Side-chain replacements in a minibinder against a Nitrosomonas integrase DNA-binding domain-containing protein

The target is an integrase DNA-binding domain-containing protein from an unclassified Nitrosomonas.

Target sequence: MAREVKKLKAVQINSLPPGTHSNGGNLLLRVRESGSRSWVFRYKQNGRPIELGLGSTDDRTLAEARETANDMRRAIFHGQSPKEVLRIEKPSKTFSEYARECIRP

Starting minibinder sequence: DVIEMDVDFDEKEYDEDIYYVLFEEIYKLADKVDLEVEETRFNFEKGDNLYFALRAIDEKTGKRKVFRVRFDKKERKLYMERADESVFNQ

None of these binders has been made or assayed, and every structure and effect on binding is a computed prediction.

The first step applies Glu24Asp + Glu59Pro to the starting design, and computed binding stays about the same. In the binder's first helix, Glu24 only grazes the target. The shorter Asp24 forms a hydrogen bond with target Thr20 and salt bridges with target Arg30 and Arg42, but it also lies near the negative charge of target Glu51, which may offset those attractions. Binder loop position 59 has no lasting contact with either side chain. The starting design remains the parent, the best design so far and the basis for the next step.

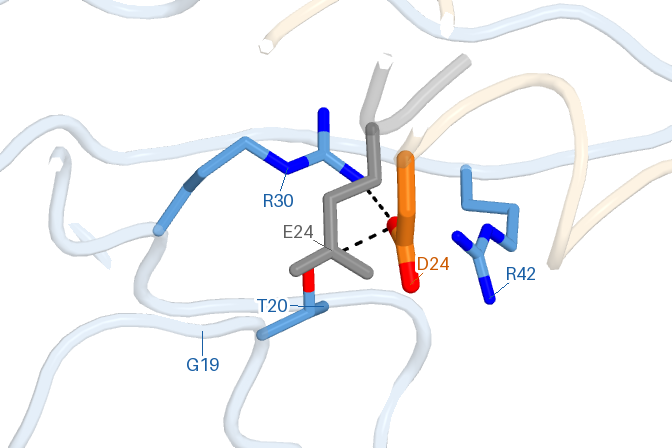
Glu24Asp is shown with the old side chain in gray, the new one in orange, and target Gly19, Thr20, Arg30 and Arg42 in blue. Here and below, any dashes link polar atoms that lie close in one sampled model; the text goes by what most predictions agree on, which may be fewer bonds.

Step 2, Phe9Tyr + Tyr19Pro + Phe42Tyr, is predicted to boost binding. In the binder's second strand, Tyr42 does what phenylalanine did, resting on target Pro49 and sharing a backbone hydrogen bond with it. In the first helix, Pro19 gives up the tyrosine's contact with that same target proline, while loop position 9 stays off the interface. The binder also shifts on the target. The local contacts do not explain the gain, and no single replacement can be credited. All three pass into the new parent.

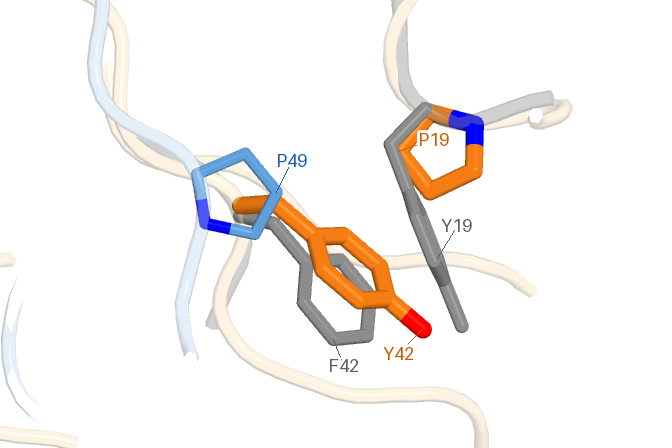
Phe42Tyr and Tyr19Pro are shown with target Pro49.

With Glu36Asp in step 3, computed binding goes down. This second-strand residue has no steady contact with the target before or after, although binder Tyr27 loses its packing against target Val40. Aspartate generally suits a strand less well than glutamate, so the effect may act through the binder's own structure, but the contacts leave the cause open. The parent keeps Glu36.

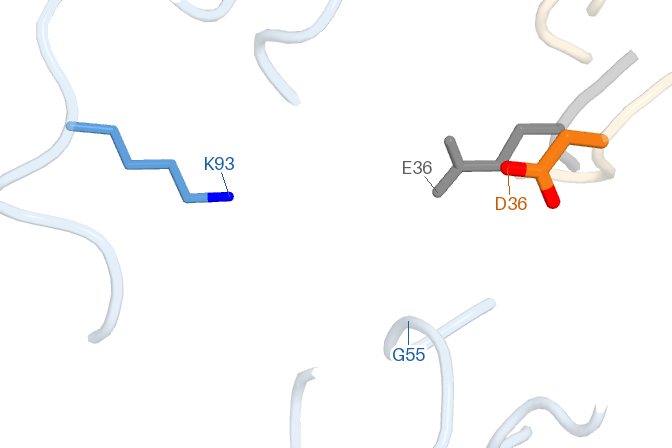
Glu36Asp is shown with target Gly55 and Lys93.

Step 4 combines Glu39Tyr + Arg41Lys + Arg64Tyr, for a predicted loss. Glu39, in the binder's second strand, lies against target Ile50 and Leu52 and forms a salt bridge with target Lys83. Tyrosine touches all three but cannot supply the negative charge. Binder Lys41 keeps the arginine's contact with target Ile50 and packs against target Arg48, still placing one positive group near another. Position 64, in the fourth strand, makes no contact either way. The missing salt bridge is a plausible cause, though it is not isolated, and the parent stands.

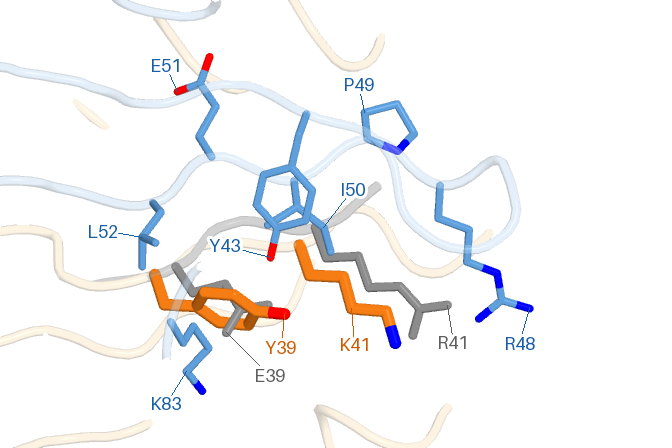
Glu39Tyr and Arg41Lys appear among target residues including Arg48, Ile50, Leu52 and Lys83.

In step 5, Glu38Leu + Arg41Gln gives a predicted gain. Binder position 38 holds target Gly53 through a hydrogen bond between backbones, which leucine preserves. Further along the strand, Arg41 had its charge close to target Arg48, whereas neutral Gln41 packs against that arginine and still touches target Ile50. Relief of repulsion is a reasonable inference, but the leucine may also contribute. Both replacements are carried forward.

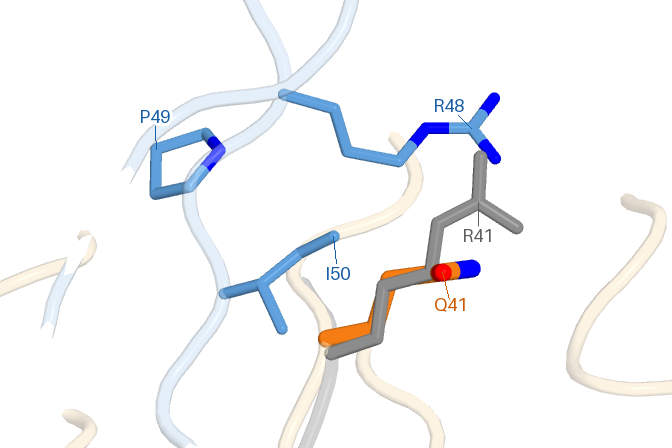
Arg41Gln is shown with target Arg48, Pro49 and Ile50.

Phe23Tyr, in step 6, is predicted to diminish binding sharply. From the binder's first helix, Phe23 lies across target Pro49, Ile50 and Glu51. Tyrosine makes a hydrogen bond to the Pro49 backbone but retains only the packing on Glu51. Nearby, binder Tyr27 trades its contact with target Val40 for a hydrogen bond to Glu51. Since the only chemical difference is a hydroxyl group, the site appears to need a closely fitting, nonpolar ring. Phe23 is retained.

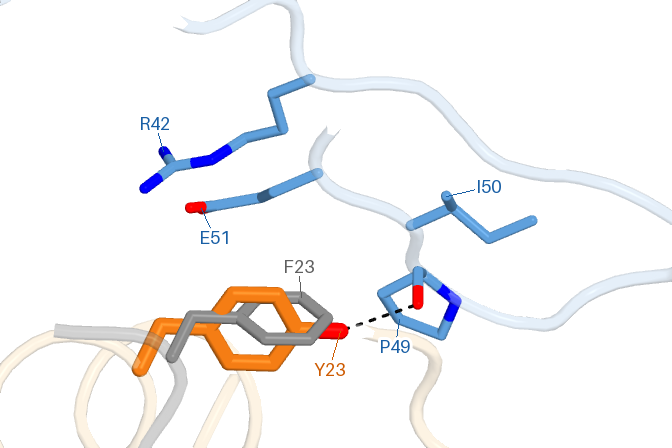
Phe23Tyr is shown with target Arg42, Pro49, Ile50 and Glu51.

Step 7 makes Tyr20Phe + Gln41Lys + Tyr42Glu, and the predicted loss is large. In the first helix, Phe20 keeps the tyrosine's contacts with target Arg42 and Pro49 and adds target Lys44. On the strand, Lys41 restores a positive charge and loses the packing on target Arg48, while Glu42 keeps the backbone bond and contact with target Pro49 but has no ring to lay against it. Elsewhere, binder Pro19 reaches Pro49, and binder Asp31 loses its salt bridge to target Arg32. The added positive charge, the missing ring or the missing hydroxyl at position 20 could each matter. None of the three replacements is kept.

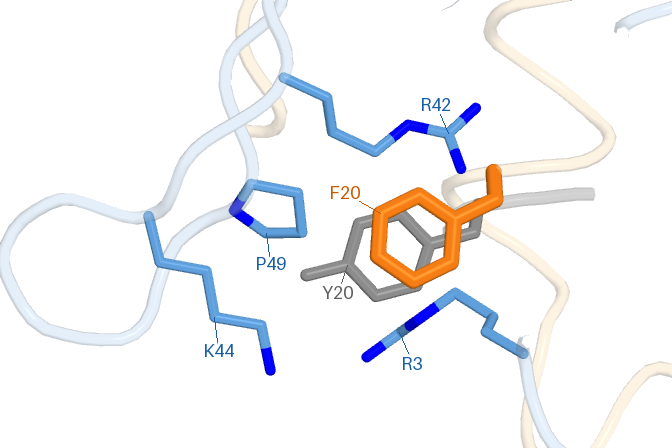
Tyr20Phe is shown with target Arg3, Arg42, Lys44 and Pro49.

Lys28Asp, in step 8, is predicted to be harmless but brings no clear benefit. Lys28, in the first helix, has no steady partner on the target. Aspartate forms a hydrogen bond to the backbone of target Glu33 while approaching that residue's negative charge, and the two effects may cancel. The parent is unchanged.

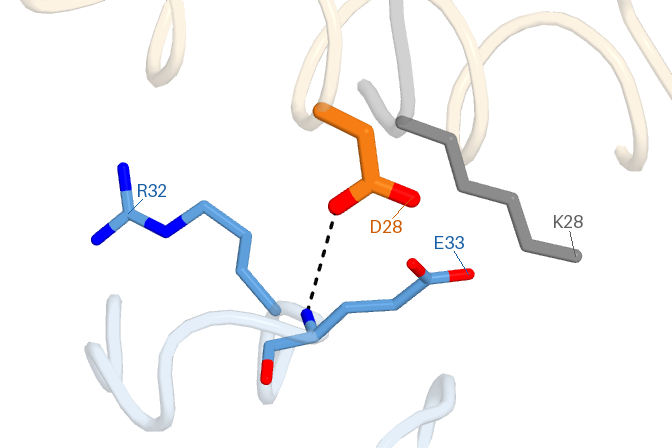
Lys28Asp is shown with target Arg32 and Glu33.

In step 9 the replacement is Thr40Val, and computed binding goes up. Both residues pair their backbone with that of target Glu51, but valine also packs against it. Valine has nearly the shape of threonine, with a methyl in place of the hydroxyl, and it suits a strand well, so it probably improves the fit without disturbing the pairing. The helix contacts adjust too: binder Tyr27 leaves target Val40 and forms a hydrogen bond to Glu51, and binder Asp31 gains a salt bridge to target Arg30. This design becomes the parent.

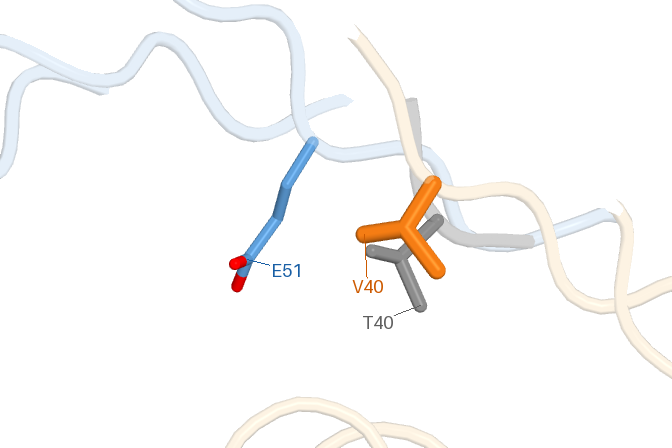
Thr40Val is shown with target Glu51.

Step 10, Glu85Trp + Phe88Met, leaves predicted binding about level. Both positions lie in the binder's second helix. Position 85 has no lasting contact in either form, and Met88 loses only the phenylalanine's faint touch on target Arg48. These side chains seem too peripheral to matter much, and neither replacement is adopted.

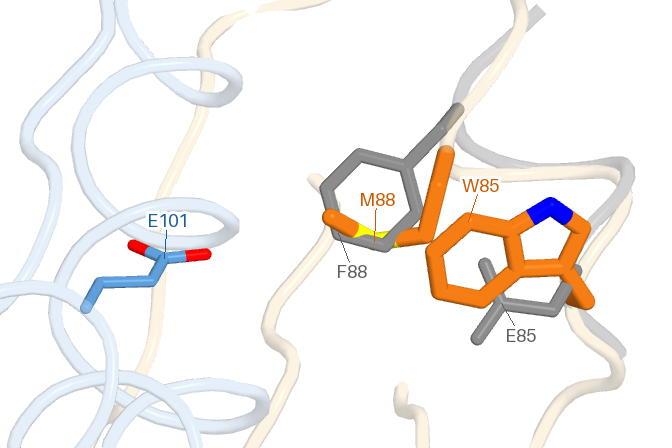
Glu85Trp and Phe88Met are shown with target Glu101.

Phe23Asn + Gln41Met, in step 11, is predicted to be very harmful. The small, polar Asn23 touches target Glu51 and forms a hydrogen bond with it, but no longer covers target Pro49 and Ile50. Met41 rests on Ile50 as glutamine did. The binder shifts, picking up a few other contacts while losing the Tyr27 hydrogen bond to Glu51 and the salt bridges from its Asp31 and Glu59 to target Arg30 and Arg32, respectively. Step 6 makes the removal of Phe23 the likelier cause, although methionine cannot be cleared. The parent stays.

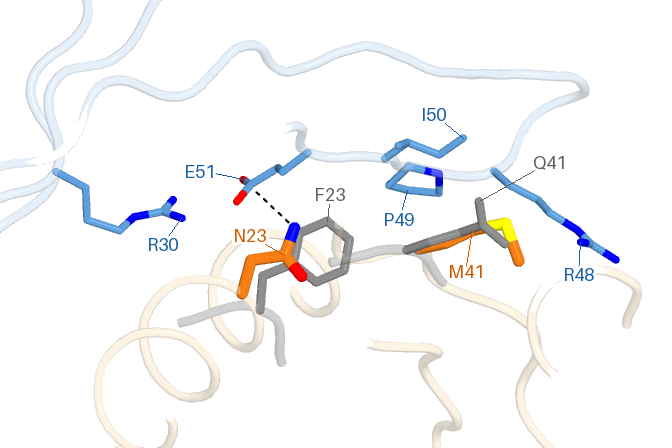
Phe23Asn and Gln41Met are shown with target Arg30, Arg48, Pro49, Ile50 and Glu51.

Step 12 introduces Tyr27Glu, which is predicted to diminish binding. In the parent, this first-helix tyrosine packs against target Arg30 and Glu51 and has hydrogen bonds with both. Glutamate still touches Arg30 and forms salt bridges to target Arg30 and Arg32, but it loses Glu51, and binder Asp31 and Glu59 each lose a bridge to one of those arginines. The new acid thus seems to take over partners that were already engaged, at the cost of the ring's packing. Tyr27 is kept.

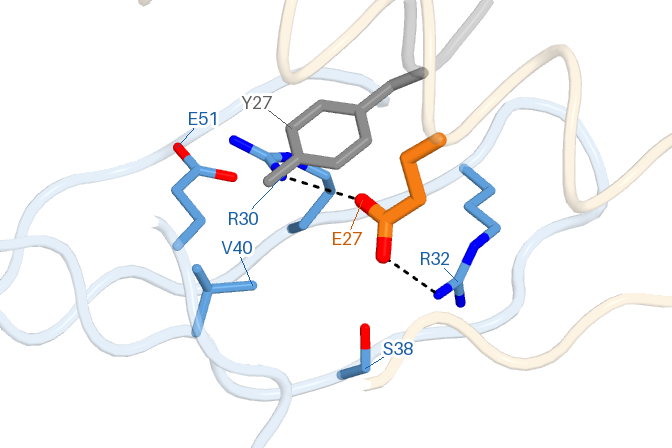
Tyr27Glu is shown with target Arg30, Arg32, Ser38, Val40 and Glu51.

After Leu38Met + Glu59Gln in step 13, computed binding is essentially unchanged. Met38 preserves the backbone bond to target Gly53. Neutral Gln59 loses the loop's salt bridge to target Arg32, and the links from binder Tyr27 to target Glu51 by hydrogen bond and from binder Asp31 to target Arg30 by salt bridge also go. In exchange, Tyr27 packs against target Arg32 and Val40, and binder Glu39 against target Lys83. These polar links appear replaceable, which points to the missing ring as the problem in step 12. The parent is retained.

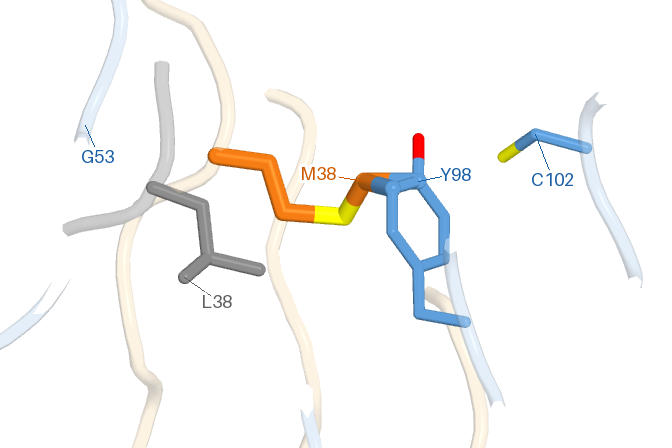
Leu38Met is shown with target Gly53, Tyr98 and Cys102.

Step 14, Phe23Leu + Arg55Glu, brings a large predicted loss. Leucine is nonpolar and still touches target Pro49 and Glu51, but it misses Ile50. In the binder's third strand, Glu55 removes a positive charge near target Lys83 and forms a salt bridge with target Arg100, which would ordinarily seem favorable. The binder shifts, however, and again loses the Tyr27 hydrogen bond and the Asp31 bridge to target Arg30, while gaining packing on target Lys44 and Val40. The replacements are not separated, but the result fits a need for phenylalanine's broad, flat ring. Neither is carried forward.

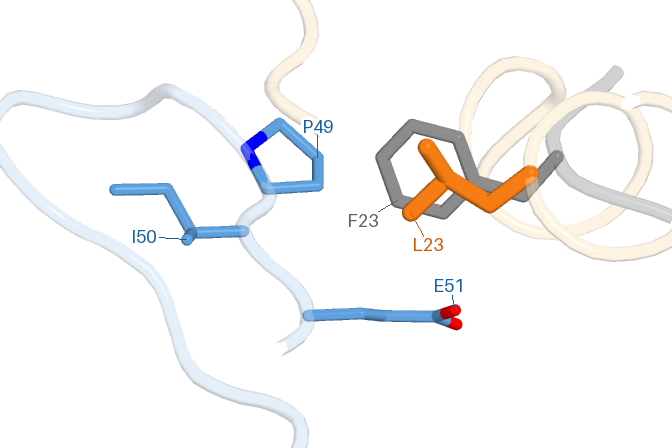
Phe23Leu is shown with target Pro49, Ile50 and Glu51.

In step 15, Val40Lys + Gln41Val is predicted to be harmful. Binder Lys40 keeps the backbone bond and packing with target Glu51 and adds a salt bridge to it, while Val41 maintains the contact with target Ile50. Binder Glu24 gains a bridge to target Arg42, and binder Glu39 slips off Ile50. These contacts do not readily explain the loss, though one possibility is that taking lysine's charge out of water costs more than its salt bridge returns. The parent stands.

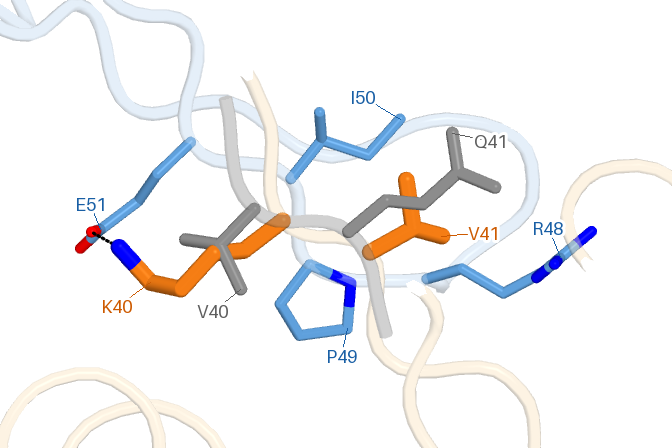
Val40Lys and Gln41Val are shown with target Arg48, Pro49, Ile50 and Glu51.

With Pro19Asn + Glu39Tyr in step 16, computed binding goes down steeply. Asn19 touches target Pro49, as the parent's proline does. Tyr39 packs against target Ile50, Leu52 and Lys83 but, as in step 4, forfeits the salt bridge. Along the strand, binder Gln41 moves from target Ile50 to Arg48, and binder Tyr42 gains a backbone hydrogen bond to that arginine. Both designs containing Tyr39 fare worse, which suggests that the acid matters, though each carries other replacements. The pair is not kept.

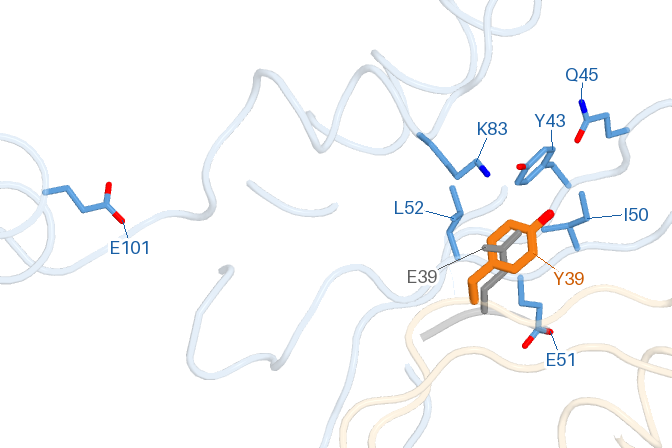
Glu39Tyr appears among target residues including Ile50, Glu51, Leu52 and Lys83.

The best design overall is the parent established in step 9. It carries Phe9Tyr + Tyr19Pro + Glu38Leu + Thr40Val + Arg41Gln + Phe42Tyr, is predicted to bind far better than the starting design, and has a confidently modelled interface.

Final sequence: DVIEMDVDYDEKEYDEDIPYVLFEEIYKLADKVDLEVLEVQYNFEKGDNLYFALRAIDEKTGKRKVFRVRFDKKERKLYMERADESVFNQ

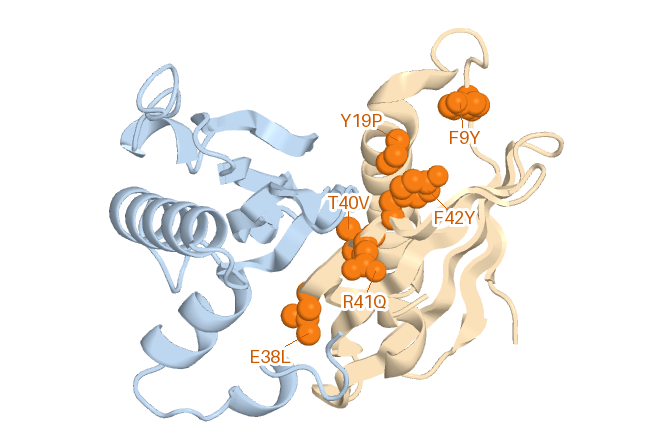
The whole final complex is shown with the target in pale blue, the binder in pale orange, and the side chains that differ from the start as orange spheres.

The predictions favor a binder that lays a strand along target residues 49 to 53, with binder positions 38, 40 and 42 pairing through their backbones with target Gly53, Glu51 and Pro49. Valine is favored at position 40, the only gain traced to a single replacement. The combined steps suggest glutamate at 39 to meet target Lys83, neutral glutamine at 41 near target Arg48, and an aromatic ring at 42 against target Pro49. Position 38 appears to accept either leucine or methionine.

On the binder's first helix, the predictions most strongly favor phenylalanine at 23, spanning target Pro49, Ile50 and Glu51, since every design that replaces it suffers a large predicted loss. They also favor tyrosine over an acid at 27, against target Arg30 and Glu51. In the best design, binder Tyr20 covers target Arg42 and Pro49, and binder Asp31 pairs with target Arg30 and Arg32. The changes to avoid are any of those tried at 23, aspartate at 36 and, less certainly, a positive charge at 40 or 41 and tyrosine at 39. On this target, a new hydrogen bond or salt bridge is not predicted to repay the loss of a well-packed side chain.